# Edits to a minibinder against acetylacetone-cleaving enzyme

The target is a bacterial acetylacetone-cleaving enzyme.

Target sequence: MDYCNKKHTAEEYVKISDNNYVPFPEAFSDGGITWQLLHSSPETSSWTAIFNCPAGSSFASHIHAGPGEYFLTKGKMEVRGGEQEGGSTAYAPSYGFESSGALHGKTFFPVESQFYMTFLGPLNFIDDNGKVIASIGWAEAQGAWLATKNEAA

Starting binder sequence: MSRLERIAKRVASLLTPEQREKFYKYLSKKDFDDDEDFFYFIFLVGMFLKKNKIKNEKILDILAEEAEEFYREHGLPSNPYFLPLLRLKYMKR

In silico complex, binder last:
């Protein structure tokens, strides 16, 4: 059976609603980041989500296994430690691109921020030695978001 | 018997009678599609373990084994870090 031939229904239109945000896993974040999965695609191995990032919040260290494109709608995002550590800071409104293999020591939000992103592959979370310890692709994102959302309801 | 019913039985075999009754009640609230809801179902089982403070890692091994079978059967890329993901999400101290 070829899973990619199954009906992969995402609504043609997905309304962004405060009620659909759930906590992002604390194993991979700090400071109360919440998220809503907007689309997942087995056919393209991609997934799209929108994130609400409180001031002082962060994502744990990770590698983008495939490229990704994001749009920062609010606030600012410090990538790879910000400019002080040789990284960069994105300011809303802005578009950003993450190369396949991009390594992020930490993604930090000094002020309340929001962005959405399409991931063309999994996020590989890493330990302090750069060893991959968990991988979240379209399937894991779909399962985890749905399970968390339905438990909160 | 559906795939998800079979997985539920494997998990239930490692639960106490009281936990098993709660487990089946927890799952009965949903009408699962065997393929489209596979990962949703797997993560719901993980959440049940966490919510009920069940520290049986053999259950996570079953879930990861079933996920590996699902990847293979459907021609999807395997995720060798699926079991570590489950441990980080659901066996947190």
């Amino acid at each position: 059976m070829d899973y990619c031939n199954k009906k992969h229904t995402a609504e043609e239109y997905v309304k962004i609603s405060d009620n659909n945000y759930v906590p992002f896993p604390e194993a991979f974040s700090d400071g109360g980041i919440t998220w809503q999965l907007l689309h997942s695609s087995p056919e393209t191995s991609s997934w799209t989500a929108i994130f609400n990032c409180p001031a002082g919040s962060s994502f744990a260290s990770h590698i983008h296994a495939g490229p990704g494109e994001y749009f920062l709608t609010k606030g600012k995002m410090e990538v790879r430690g910000g400019e002080q550590e040789g990284g960069s800071t994105a300011y809303a409104p802005s578009y950003g691109f993450e190369s396949s293999g991009a390594l992020h020591g930490k993604t930090f939000f000094p002020v309340e921020s929001q962005f959405y992103m399409t991931f063309l592959g999994p996020l590989n979370f890493i330990d302090d030695n750069g060893k991959v310890i968990a991988s979240i692709g379209w399937a894991e994102a779909q399962g985890a978001w749905l399970a968390t959302k339905n438990e909160a309801a | 018997m559906s795939r998800l019913e079979r997985i539920a039985k494997r998990v239930a075999s490692l639960l106490t009678p009281e936990q098993r009754e709660k487990f089946y009640k927890y799952l009965s609230k949903k009408d699962f599609d065997d393929d489209e809801d596979f990962f949703y179902f797997i993560f719901l089982v993980g959440m049940f373990l966490k919510k009920n403070k069940i520290k049986n890692e053999k259950i996570l091994d079953i879930l990861a084994e079933e996920a590996e079978e699902f990847y293979r059967e459907h021609g999807l890329p395997s995720n060798p870090y699926f079991l570590p993901l489950l441990r980080l999400k659901y066996m947190k101290r």

All structures and outcomes described here are computed predictions, and none rests on a binding measurement.

## Round 1: Glu36Pro + Phe43Ile

In the binder, Glu36Pro + Phe43Ile is computed to be highly unfavorable, and the starting design stays. Originally, loop residue Glu36 grazes target Tyr3, Lys7 and Gln142, while Phe43 in helix 3 lies against Glu140, Gly143 and Ala144 of a target helix. The variant cannot be placed reliably. Isoleucine may cover this patch poorly, or proline may distort the loop.

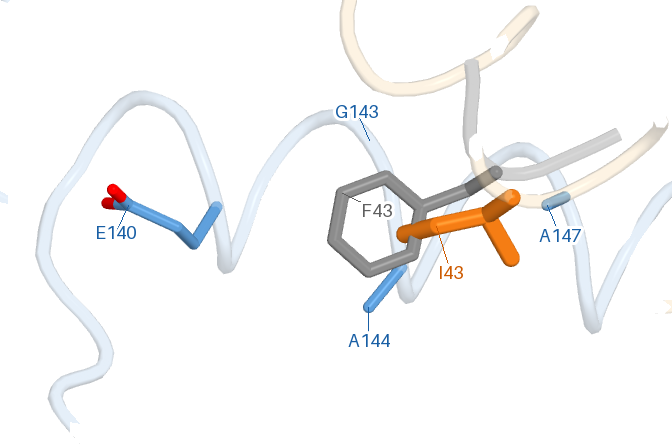
Phe43Ile, with the old side chain in gray, the new one in orange, and target Glu140, Gly143, Ala144 and Ala147 in blue. The close-ups each come from a single predicted structure, whose polar contacts are dashed; some don't hold up in repeat predictions, and the text doesn't count them.

## Round 2: Leu76Tyr + Leu88Met

Predicted affinity is higher with Leu76Tyr + Leu88Met, and both edits are carried forward. Binder loop residue 76 keeps target Trp138 and exchanges Tyr3 for Pro42. In helix 5, Met88 keeps target Phe28 and adds Ala27 and Ile133. Either change in packing could outweigh the lost contact between binder Phe70 and target Tyr3.

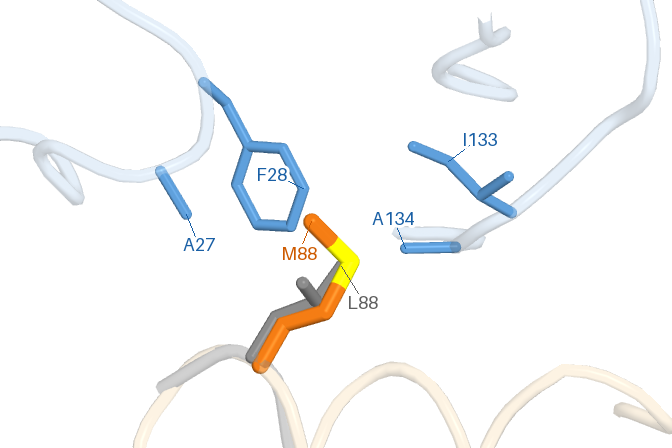
Leu88Met beside target Ala27, Phe28, Ile133 and Ala134.

## Round 3: Asp35Leu + Tyr40Phe

Asp35Leu + Tyr40Phe leaves predicted affinity essentially unchanged and is not kept. Loop position 35 has no consistent target partner in either form. In helix 3, Phe40 still meets target Leu146, Ala147 and Asn150, but lacks the hydroxyl for hydrogen bonding to Asn150. That bond may matter little, or new contacts, such as binder Phe39 with target Trp138, may compensate.

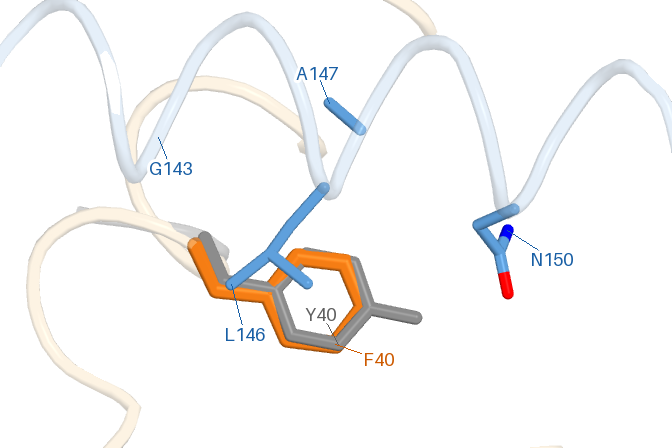
Tyr40Phe with target Leu146, Ala147 and Asn150.

## Round 4: Tyr81Met

The modelled interaction gets weaker with Tyr81Met, so tyrosine stays. This loop residue rests on target Val132, Ala134 and Ser135, and methionine adds Ile133. However, binder Leu85 loses target Ala134 and Ile136, and binder Met88 loses target Ala27. The rigid ring may support neighboring packing better than a flexible chain does.

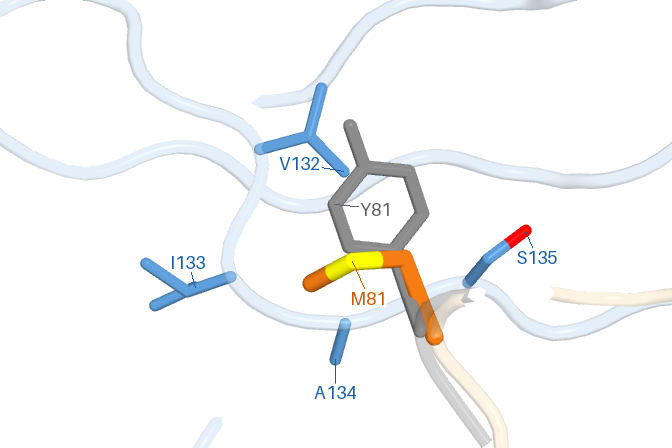
Tyr81Met alongside target Val132 through Ser135.

## Round 5: Leu44Phe + Phe82Lys

Leu44Phe + Phe82Lys is strongly disfavored by the calculation and is dropped. Beforehand, Leu44 in helix 3 touches target Ala147, and Phe82 in helix 5 touches target Glu140. No dependable arrangement emerges afterward. Phenylalanine may crowd position 44, or lysine may put a charge where nonpolar packing is needed.

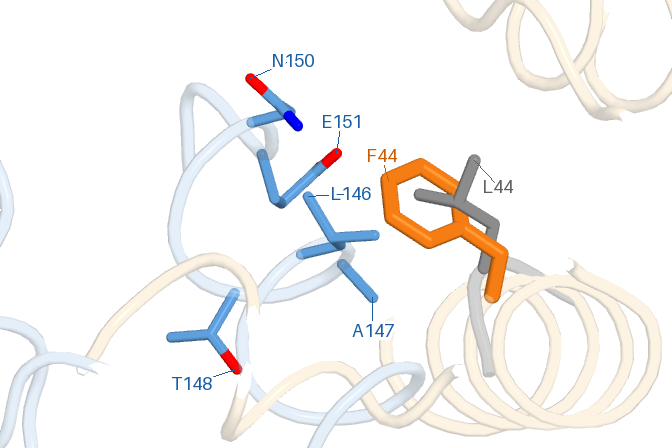
Leu44Phe, superimposed on the earlier design's pose, near target Ala147, Asn150 and Glu151.

## Round 6: Phe43Leu + Tyr76Met

Predicted affinity is much lower with Phe43Leu + Tyr76Met, and neither edit is retained. The binder gives up the ring at 43, against target Glu140, Gly143 and Ala144, and the ring at 76, against target Pro42 and Trp138. Its placement becomes uncertain, and either loss could be responsible.

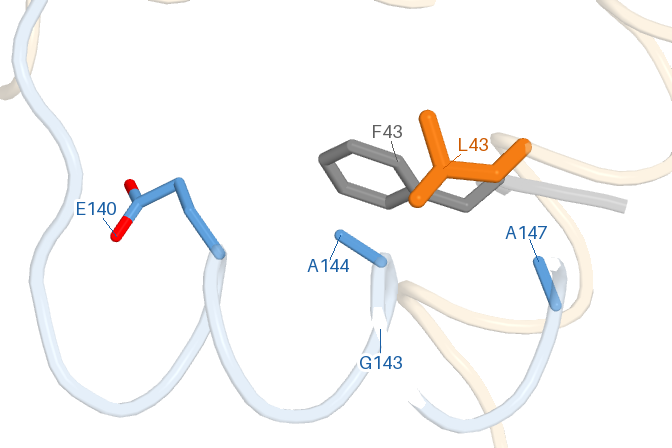
Phe43Leu facing target Glu140, Gly143 and Ala144.

## Round 7: Glu36Asp + Phe43Tyr

With Glu36Asp + Phe43Tyr, the modelled interaction gets far weaker, leaving the best design so far in place. Aspartate shortens a side chain that by now reaches target Lys6 and Lys7. Tyrosine adds a hydroxyl to the ring over target Gly143, where burying it may be costly. The variant's contacts cannot be assigned reliably. Isoleucine, leucine and tyrosine at 43 all accompany large losses, suggesting a close fit for phenylalanine, although none is tested alone.

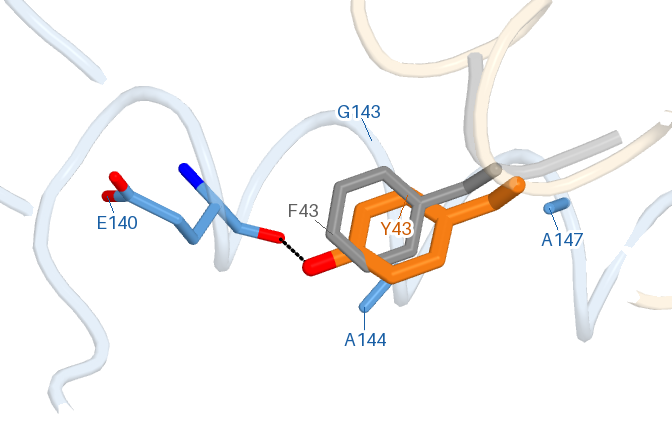
Phe43Tyr facing target Glu140, Gly143 and Ala144.

## Round 8: Lys30Phe + Tyr71Met

Lys30Phe + Tyr71Met is computed to be favorable and becomes the best design so far. Loop residue Lys30 has no lasting target contact, whereas Phe30 lies against target Asn150 and Glu151. In helix 4, position 71 trades a hydrogen bond to target Glu140 for packing against Trp138. Binder Leu44 also reaches target Glu151. Added packing at either edited site could explain the gain.

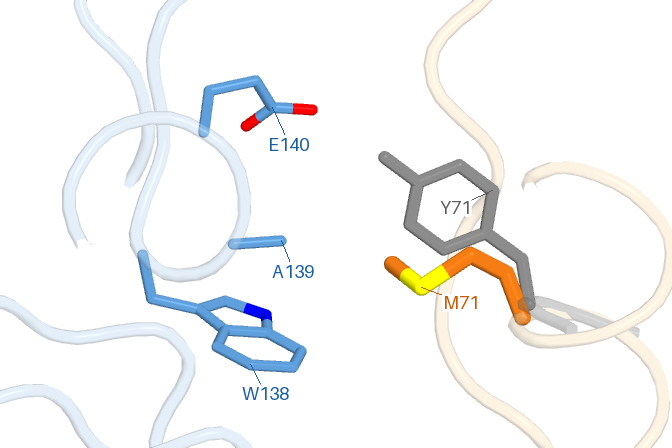
Tyr71Met near target Trp138, Ala139 and Glu140.

## Round 9: Lys53Asn + Met88Leu

Lys53Asn + Met88Leu is favored by the calculation, and both edits are kept, restoring the original Leu88. Loop position 53 does not consistently engage the target before or after. Position 88 touches target Phe28 and Ile133 with either side chain. The contacts do not explain this gain.

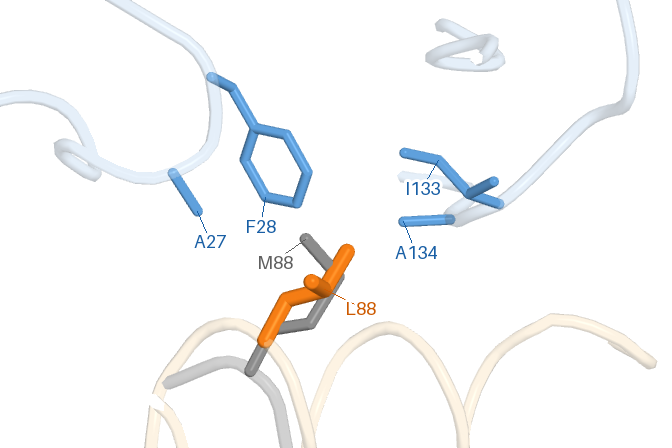
Met88Leu beside target Phe28 and Ile133.

## Round 10: Phe82Ala

Phe82Ala is computed to be very unfavorable and is discarded. It removes the ring lying against target Glu140, and the binder no longer has a well-defined placement. This single edit suggests that the ring's bulk supports the interface or the binder's own fold. Its removal could also account for the loss with lysine in round 5.

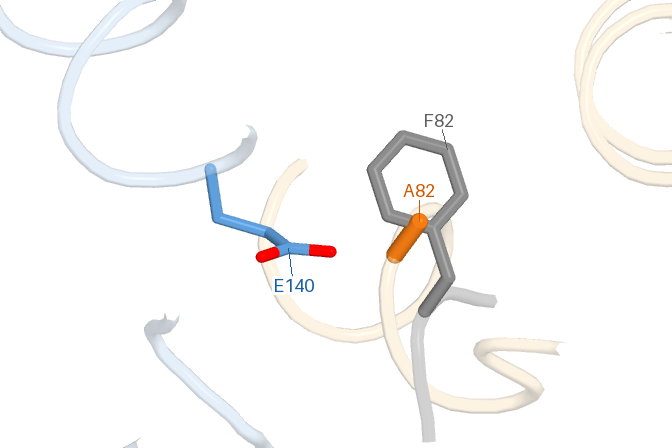
Phe82Ala next to target Glu140.

## Round 11: Met71Tyr

Predicted affinity is lower with the reversal Met71Tyr, so methionine remains. Tyrosine recovers its hydrogen bond to target Glu140 but gives up Trp138. This isolates one edit from round 8 and suggests that nonpolar contact with tryptophan is worth more here than a hydrogen bond that must compete with water.

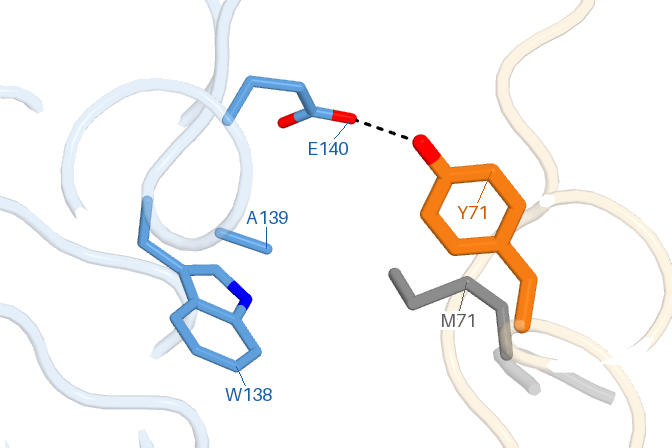
Met71Tyr near target Trp138, Ala139 and Glu140.

## Round 12: Pro84Asn

The modelled interaction gets stronger with Pro84Asn, which is carried forward. Pro84 in helix 5 only brushes target Ile133, whereas asparagine forms a hydrogen bond to that strand residue's backbone. This bond, which proline's side chain cannot make, plausibly outweighs the lost contact between binder Leu85 and target Ile136.

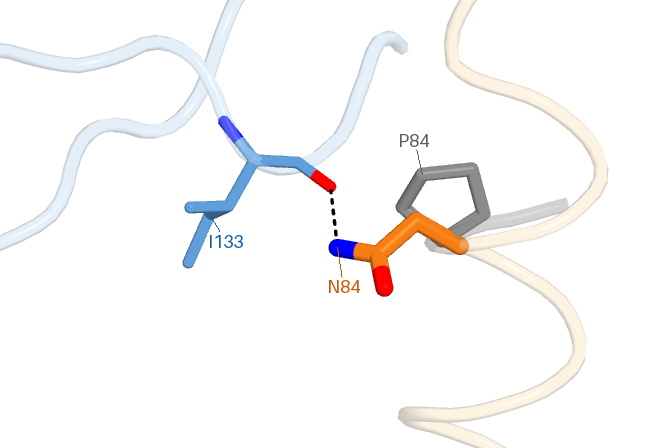
Pro84Asn beside target Ile133.

## Round 13: Lys89Met

Predicted affinity is much higher with Lys89Met, which joins the best design so far. Lys89 in helix 5 makes only marginal contact with target Pro25 and Ala144, while methionine settles against Pro25. Binder Tyr81 also gains target Ile133, and binder Leu85 regains target Ile136. An uncharged chain is easier to bury and may let this region seat more closely.

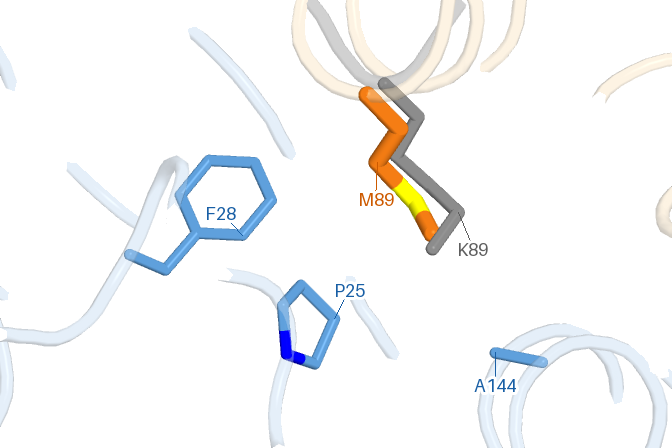
Lys89Met among target Pro25, Phe28 and Ala144.

## Round 14: Glu36Trp + Tyr40Ile

Glu36Trp + Tyr40Ile is disfavored by the calculation and is set aside. Binder position 36 loses target Lys6 and Lys7 and merely skims Tyr3. Binder Ile40 retains target Leu146 and Ala147 but loses both packing and hydrogen bonding with Asn150. Either the missing negative charge near the lysines or the shorter reach at 40 could be the cause.

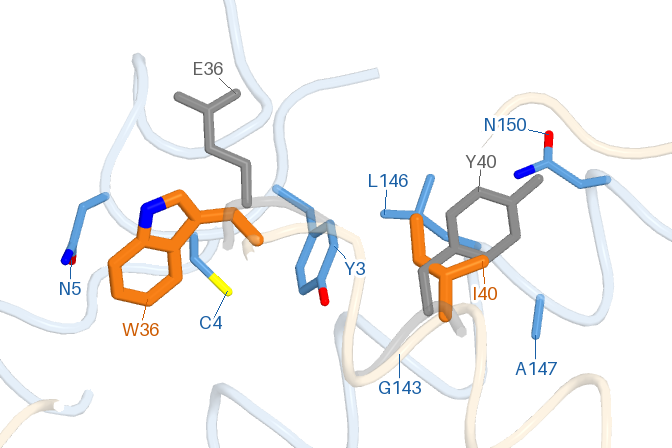
Glu36Trp + Tyr40Ile with target Tyr3, Leu146, Ala147 and Asn150.

## Round 15: Asn79Asp

Asn79Asp is computed to be roughly neutral, and asparagine is retained. This loop residue loses its hydrogen bonds to target Glu140 and the Ser135 backbone, and now sets a negative charge against Glu140. Binder Leu85 also loses target Ile136. The contacts leave the absence of a penalty unexplained.

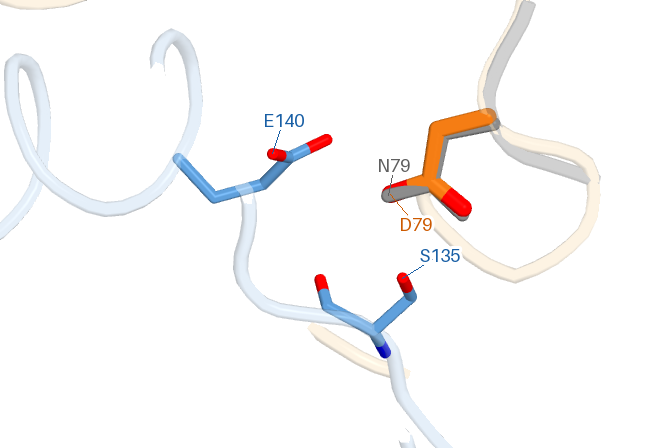
Asn79Asp near target Ser135 and Glu140.

## Round 16: Lys51Tyr + Leu88Tyr

The modelled interaction gets weaker with Lys51Tyr + Leu88Tyr, and neither edit is adopted. In helix 3, position 51 exchanges a salt bridge with target Glu151 for simple packing. That glutamate gains a hydrogen bond from binder Tyr26 but loses binder Leu44. Tyr88 meets target Phe28 and Ile133, as leucine does. The cost may come from the lost charge pair or the extra bulk at 88.

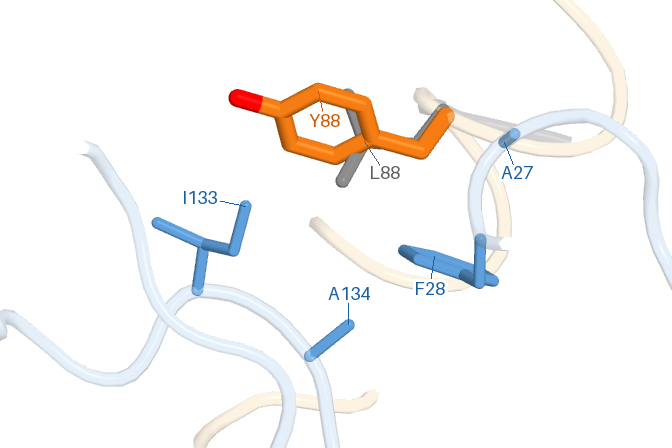
Leu88Tyr beside target Phe28 and Ile133.

## The final design

The best design overall is that of round 13, carrying Lys30Phe + Lys53Asn + Tyr71Met + Leu76Tyr + Pro84Asn + Lys89Met. Its predicted affinity is far higher than the starting binder's, and its interface is modelled with confidence.

Final binder sequence: MSRLERIAKRVASLLTPEQREKFYKYLSKFDFDDDEDFFYFIFLVGMFLKKNNIKNEKILDILAEEAEEFMREHGYPSNPYFLNLLRLMYMKR

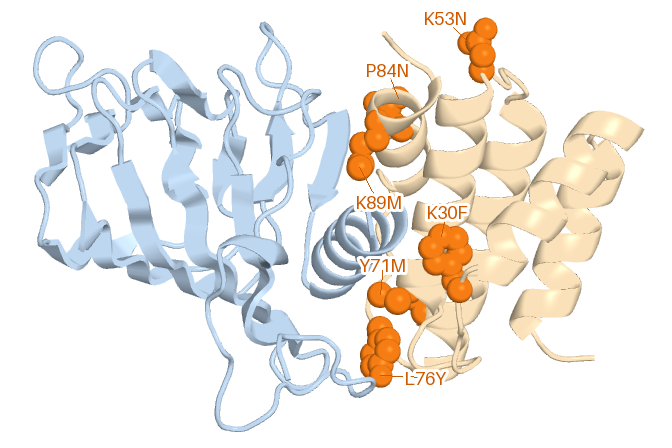
The final complex, with the target in pale blue, the binder in pale orange and side chains that differ from the start as orange spheres.

## What this target wants from a binder

The predictions favor broad nonpolar packing supported by selected polar contacts. Along the target helix from Trp138 to Glu151, single edits support binder Phe82 against target Glu140 and binder Met71 against target Trp138. Paired edits more tentatively favor phenylalanine at binder position 43, leucine at 44, and aromatic rings at 30, 40 and 76.

At the target's strand and loops, the predictions favor an aromatic ring at binder position 81 over target Val132 through Ser135, asparagine at 84 for the target Ile133 backbone, and especially methionine at 89 against target Pro25. Binder Leu85 and Leu88 complete this surface around target Phe28.

The predictions argue against removing the binder's rings at 81 and 82 and, less certainly, against altering Phe43. They also lean toward keeping complementary charges, with binder Glu36 near target Lys6 and Lys7 and binder Lys51 near target Glu151. Hydrogen bonds vary in value: the one from binder Asn84 accompanies a predicted gain, those from Tyr40 and Asn79 appear dispensable, and giving up packing for one at position 71 is disfavored.